Antibody variants against a Bacillaceae thiol-disulfide isomerase/thioredoxin

The starting design is an antibody Fv that sits against the C-terminal helix and a neighboring strand of its target, a thiol-disulfide isomerase/thioredoxin from Bacillaceae. All structures and outcomes here are computed predictions, untested in the laboratory.

Target sequence: MELKKVTLEEAKEGIEQKRLYFLYLYGTNCSVCHALLPQVEDVLKDFPQITREKLNVHEIPEAAGAFSVFTIPVLLLYVNGKESIREARFVNIESFRSSLNRIVTLLD

Starting design: VH: QVQLVQSGAEVKKPGASVKVSCKASGYTDTDDAIHWVRQAPGQGLEWVGWISAEFSLIFYAQKFRGRVTMTRDTSISTAYMELSRLRSDDTAVYYCARVQYIDNTPILEYWGRGTLVTVSS VL: QAVLTQPPSVSGAPGQRVTISCTGSSSNSFRRLKVHWYQQLPGTAPKLLIYGNNLRPSGVPDRFSGSKSGTSASLAITGLQAEDEADYYCQSKIKRPFTWVFGGGTQLTVL

Modelled complex:
């Protein structure tokens, strides 16, 4: 499933309204972000209950402050509006999969 | 290998508070969820809530909301449960238990020995 | 609140088979939930016996088995032994409110 690109307001709305909300924070000309995104999309296929979106912090600079982004990419999971997972820099995709599985099975 | 060492028995008067500790030893892992389960004398097991430091999540059973506070100090691998405004029917053994995943199923695999809290009226 | 209902007691002679039921409220959500079983020997903390309805962790004898059908789960103990005298609890989850729940417990007496 492909992640929908959103504005800052749309991301804040998703965080407030969705029980499980994933946000991928990336930037223009970020080769690491390009390489990681397909792997993130593949992991999320196993978690259809998670709403998933992406936000370009180079196009929306104020989002870096709003989400405390110091590097890209950043992977965020919110549970009932609370940040529960944050992965940045050297993302281990299997560790991310494990974290999603553990938190989802504790909740469901 | 994992051991959960709980604080000692407590005797309290109605209206007081109690704080029970649960220290993980033999294996330091601050990421797993810790559950609290109590058992009144001659009664069954009753879930109180769980806390995860890894995910920054806390869930309390509805019966205890407003009276229970769960915290963790990950630097010493210790979880705490505080119950306030104690009543005589809060007399119970309070267990901590740690989640382990077996075949992607979260189960309460490791249990402390329990802490008896007696509330005398 | 949803309740997991167990018989308060069961008994059997050594060598016999006993079963312990765990019945959820008639909620459709219980049909999809996993049921776990715990054994509690006198004066001790509970110990996991069966997980995921019917799976045995390492070290649990195969004379303990679990099953689940509809709104009811069952623990079976065959070849009953004196050391099986204990309390047995089923456990599952409730989504509304979001909680973990134990059955009321069943006291097994070996005659």

Binder residues carry H: for the heavy chain or L: for the light chain, and target residues have no prefix. Numbering is sequential along each chain.

In CDR-H2, H:Phe55 lies against Ile85, Ser99, Arg102 and Ile103 and makes a backbone hydrogen bond to Ser84. Beside it, H:Glu54 forms a salt bridge with Arg102, and H:Leu57 covers Val79 and Ile103. H:Trp50 and H:Val99 meet Leu106, H:Phe59 and L:Phe98 meet Leu107, and L:Lys93 reaches Thr105 and the terminal Asp108. Each step edits the working design, the best variant so far.

1. What does H:Tyr101Ile do in CDR-H3? Predicted affinity is much higher, and the edit is kept. The tyrosine rests on Arg102 and hydrogen-bonds to its backbone, whereas isoleucine lies against Thr105 and Leu106. H:Phe55 also gains contact with Leu106, while hydrogen bonds from H:Asn104 to Asn101 and from L:Lys93 to Thr105 disappear. Better nonpolar packing around Leu106 may outweigh those losses.

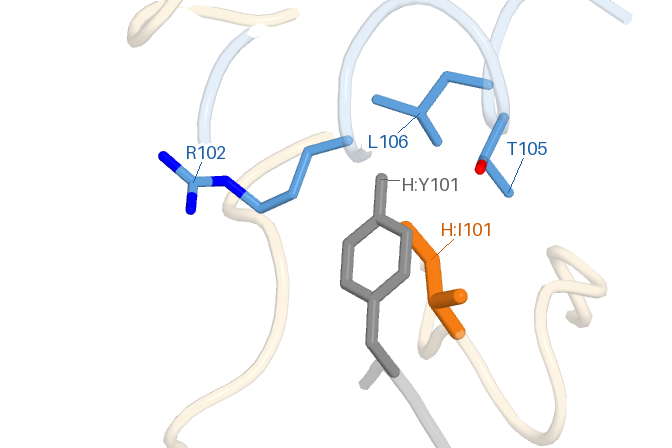
H:Tyr101Ile beside Arg102, Thr105 and Leu106, with the old side chain gray, the new one orange and target residues blue. In every panel, a dashed line is a polar contact in that particular model; the discussion ignores those that don't recur across predictions.

2. How does H:Phe55Glu fare? It scores far below the working design and is dropped. The phenylalanine ring touches Ile85, Arg102, Ile103 and Leu106, but the glutamate variant cannot be placed reliably. A charged group is probably costly to bury in this largely hydrophobic patch, even with an arginine nearby.

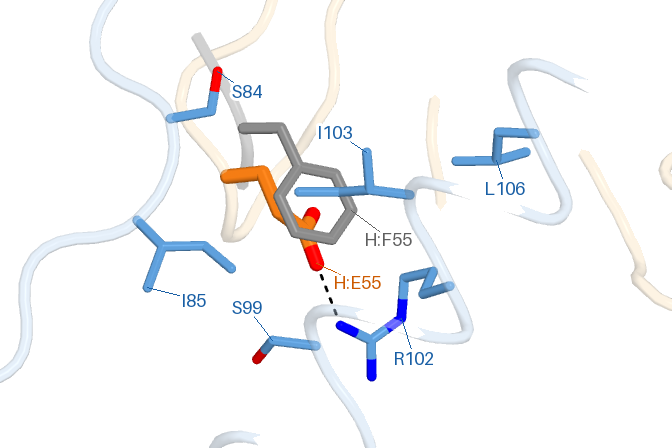
H:Phe55Glu with Ile85, Arg102, Ile103 and Leu106.

3. What follows from L:Lys93Ser and L:Phe98Tyr in CDR-L3? Predicted binding is reduced, so neither is kept. Serine retains a hydrogen bond to the Asp108 backbone but loses the lysine's packing on that residue. Tyrosine stays on Leu107 and adds a hydrogen bond to the Leu106 backbone. Elsewhere, L:Lys34 gains a salt bridge with Asp108 and H:Leu57 leaves Ile103. The lost packing may matter more than the new polar contacts, though neither edit can be singled out.

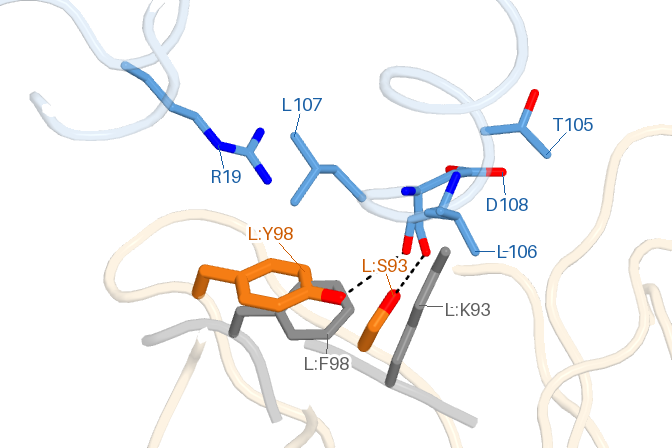
L:Phe98Tyr and L:Lys93Ser near Leu106, Leu107 and Asp108.

4. What about H:Phe55Val with H:Phe59Tyr? The pair is strongly disfavored by the calculation and is set aside. The original rings cover the patch around Ile103 and the side chain of Leu107, respectively, and no dependable pose emerges for their replacements. Valine may be too short to fill its site, although the added tyrosine hydroxyl could also contribute.

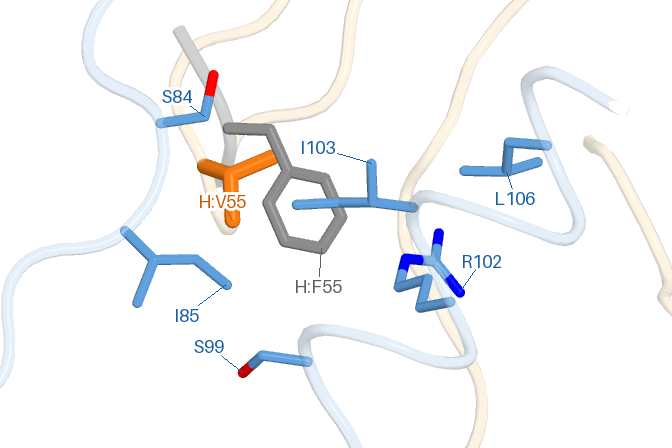
H:Phe55Val with Ile85, Arg102, Ile103 and Leu106.

5. How do H:Phe59Trp and L:Phe98Tyr act together? The predicted effect is negative, and the working design stands. Both new rings still touch Leu107, and the tyrosine again bonds to the Leu106 backbone. However, H:Phe55 and H:Ile101 both lose Leu106, picking up Ser99 and Arg102, respectively. The bulkier pair may nudge the heavy chain away from that leucine.

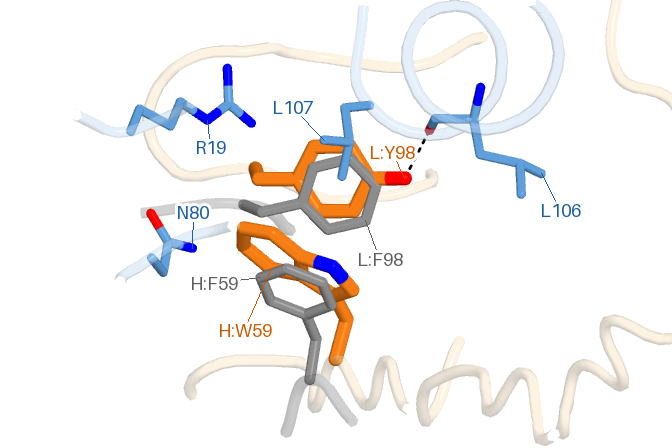
L:Phe98Tyr and H:Phe59Trp among Arg19, Asn80, Leu106 and Leu107.

6. What happens with H:Pro106Ala and L:Lys95Arg? Predicted binding is improved, and both join the working design. The proline only grazes Thr105 and Leu106, while alanine settles against Leu106. The lysine has only marginal contacts, while arginine forms a salt bridge with Asp108. H:Ile101 also gains Arg102, and H:Asn104 recovers its hydrogen bond to Asn101. Closer seating of CDR-H3, charge pairing at the acidic terminus, or both could explain the gain.

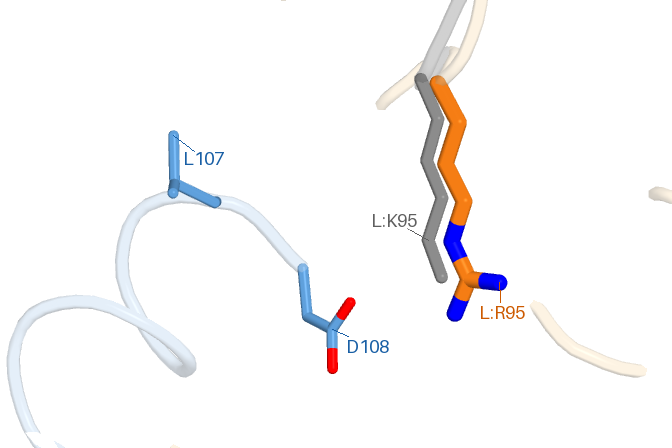
L:Lys95Arg beside Leu107 and Asp108.

7. Where do H:Phe59Tyr and H:Ile101Gly lead? Predicted affinity is much lower, and both are discarded. Beforehand, H:Phe59 touches Leu107 and H:Ile101 spans Arg102, Thr105 and Leu106; afterward, the binder's position is uncertain. Glycine removes a packing side chain and may loosen the loop, but the tyrosine is never tested alone and may share responsibility.

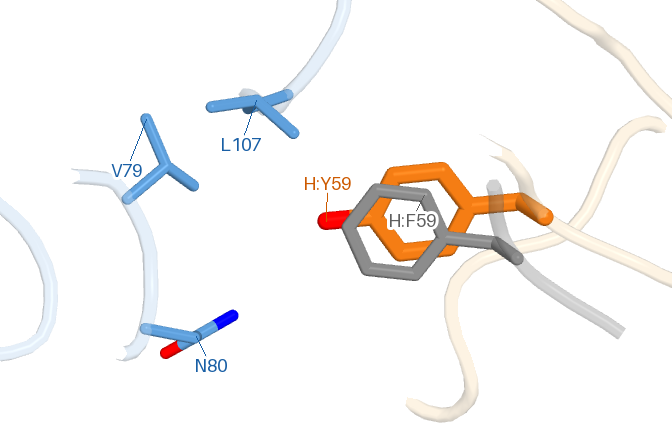
H:Phe59Tyr near Val79, Asn80 and Leu107.

8. How does the pair H:Phe55Leu and H:Leu57Met compare? It scores far below the working design and is not adopted. The original residues together bridge strand and helix, with H:Leu57 on Val79 and Ile103. The variant yields no trustworthy structure of the complex. Both replacements are hydrophobic, which suggests that this surface also requires a particular shape.

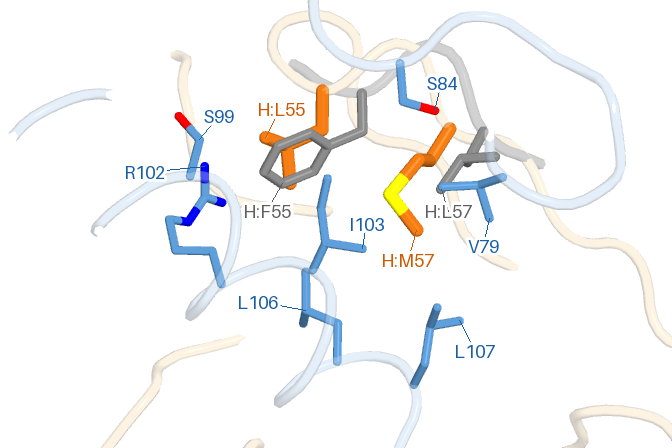
H:Phe55Leu and H:Leu57Met with Val79, Ser84, Ile103 and Leu106.

9. What is the effect of H:Glu54Asp with L:Phe98Leu? The calculation disfavors the pair, and neither is retained. Aspartate keeps the salt bridge with Arg102, and leucine keeps the contact with Leu107, but H:Ala106 comes away from Leu106. The smaller side chains may reach their partners less comfortably, though the contacts explain little here.

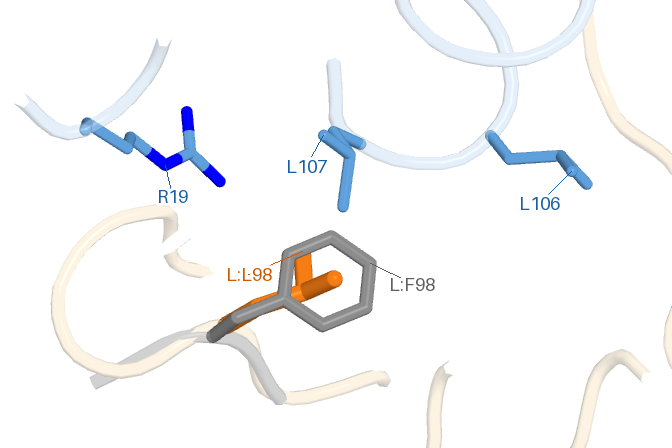
L:Phe98Leu beside Arg19, Leu106 and Leu107.

10. What does H:Thr105Asn do? Predicted binding is essentially unchanged, so the working design keeps its threonine. Either side chain merely brushes the target's own Thr105. Exchanging small polar residues at the edge of the interface plausibly has little consequence.

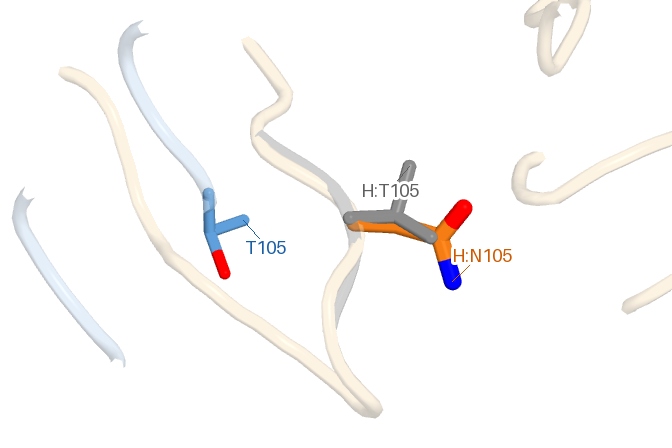
H:Thr105Asn next to the target's Thr105.

11. How do H:Leu57Trp and H:Ile101Lys fare? The predicted effect is strongly negative, and both are dropped. The leucine lies on Val79 and Ile103, and the isoleucine on Arg102, Thr105 and Leu106, but the new contacts cannot be assigned with confidence. Tryptophan may crowd its site, and lysine would bring positive charge close to both Arg102 and the nonpolar Leu106. Either could be responsible.

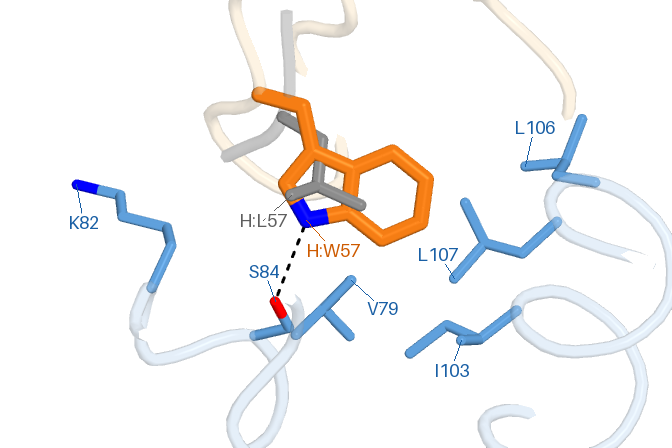
H:Leu57Trp among Val79, Lys82, Ile103 and Leu107.

12. What comes of L:Pro97Thr with L:Phe98Ser? Predicted affinity is higher, and both are carried forward. The proline has no lasting contact, and threonine just reaches Arg19. Serine preserves the phenylalanine's contact with Leu107 while adding hydrogen bonds to Arg19 and the Leu107 backbone. H:Ala33 gains Leu106 as H:Ala106 loses it, and H:Ser56 makes a backbone hydrogen bond to Lys82. The new bonds may help, as may freeing the loop from proline's constraint.

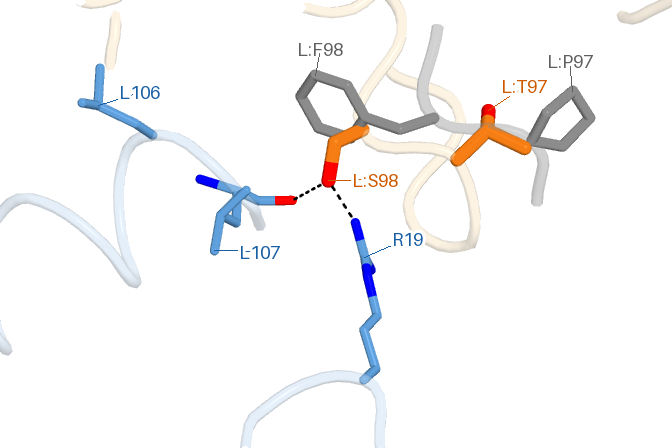
L:Phe98Ser and L:Pro97Thr near Arg19, Leu106 and Leu107.

13. What if H:Thr105Asn is combined with L:Ser98Tyr? The variant scores about level with the working design, which stays as it is. Asparagine again only skims Thr105. Tyrosine exchanges the serine's hydrogen bonds for packing against Arg19 and Val79 while staying on Leu107, and H:Ala106 gains Thr105 and Leu106. Packing seems able to replace polar contacts here, which cautions against crediting serine alone for step 12.

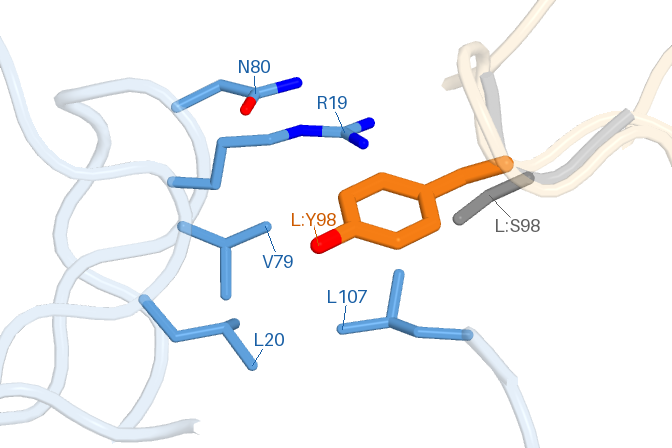
L:Ser98Tyr with Arg19, Val79 and Leu107.

14. How does H:Glu54Asp behave alone? Predicted binding is greatly reduced, and glutamate stays. The salt bridge with Arg102 survives, and H:Asp31 and H:Asp32 gain polar contacts with that arginine. Yet H:Ile101 loses Arg102 and Leu106, and H:Ala33 also loses Leu106. Aspartate is one methylene shorter, so maintaining the bridge may pull the interface out of its favored packing.

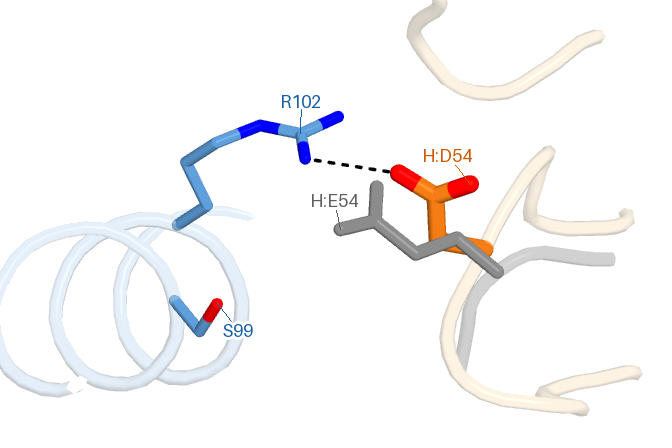
H:Glu54Asp beside Ser99 and Arg102.

15. What results from H:Phe55Asn with L:Lys93His? Predicted affinity is far lower, and neither is kept. The binder adopts a different pose, in which asparagine has no stable contact to replace the ring's hold on strand and helix. The lysine's hydrogen bonds to the Thr105 and Asp108 backbones are gone, and histidine only grazes Gly65 and Phe70. Losing either anchor could account for the move.

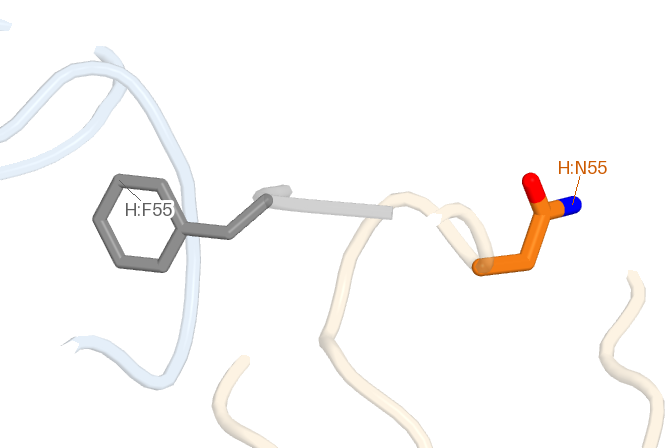
H:Phe55Asn with the old binder laid onto the new pose and no target residue close enough to draw.

The best design overall is the one from step 12, which scores far above the start. It carries H:Tyr101Ile, H:Pro106Ala, L:Lys95Arg, L:Pro97Thr and L:Phe98Ser.

Final design: VH: QVQLVQSGAEVKKPGASVKVSCKASGYTDTDDAIHWVRQAPGQGLEWVGWISAEFSLIFYAQKFRGRVTMTRDTSISTAYMELSRLRSDDTAVYYCARVQIIDNTAILEYWGRGTLVTVSS VL: QAVLTQPPSVSGAPGQRVTISCTGSSSNSFRRLKVHWYQQLPGTAPKLLIYGNNLRPSGVPDRFSGSKSGTSASLAITGLQAEDEADYYCQSKIRRTSTWVFGGGTQLTVL

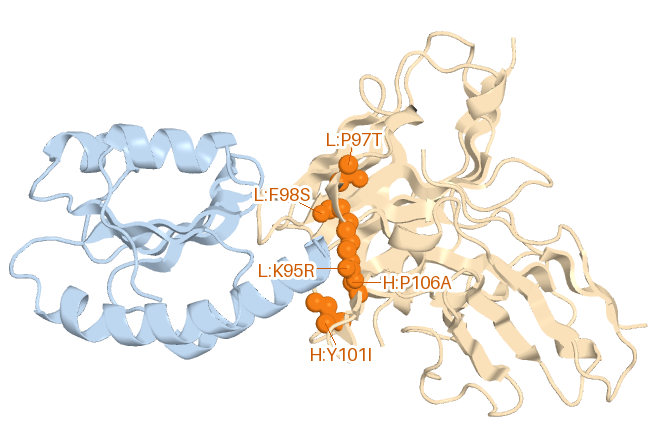
The final complex, with the target pale blue, the binder pale orange and side chains that differ from the start as orange spheres.

The predictions favor a binder that fits closely over the target's hydrophobic Ile85, Ile103, Leu106 and Leu107. That means phenylalanine at H:55 and the branched, nonpolar isoleucine at H:101, supported by H:Ala33, H:Trp50, H:Leu57, H:Phe59 and H:Val99. Around this core, they favor glutamate at H:54 for its reach to Arg102. Paired edits give more tentative support to long, basic side chains at L:93 and L:95 near Asp108, and to alanine and threonine in place of the prolines at H:106 and L:97. In the final setting, L:98 appears to accept serine or tyrosine, and H:105 threonine or asparagine.

The calculations argue against shortening H:Glu54 or replacing H:Phe55, since every variant lacking that ring scores far lower. Pairs that put glycine or lysine at H:101, or larger rings at H:57 or H:59, are also disfavored. Extra polar contacts appear to be a poor trade when they cost H:Ile101 its packing on Leu106.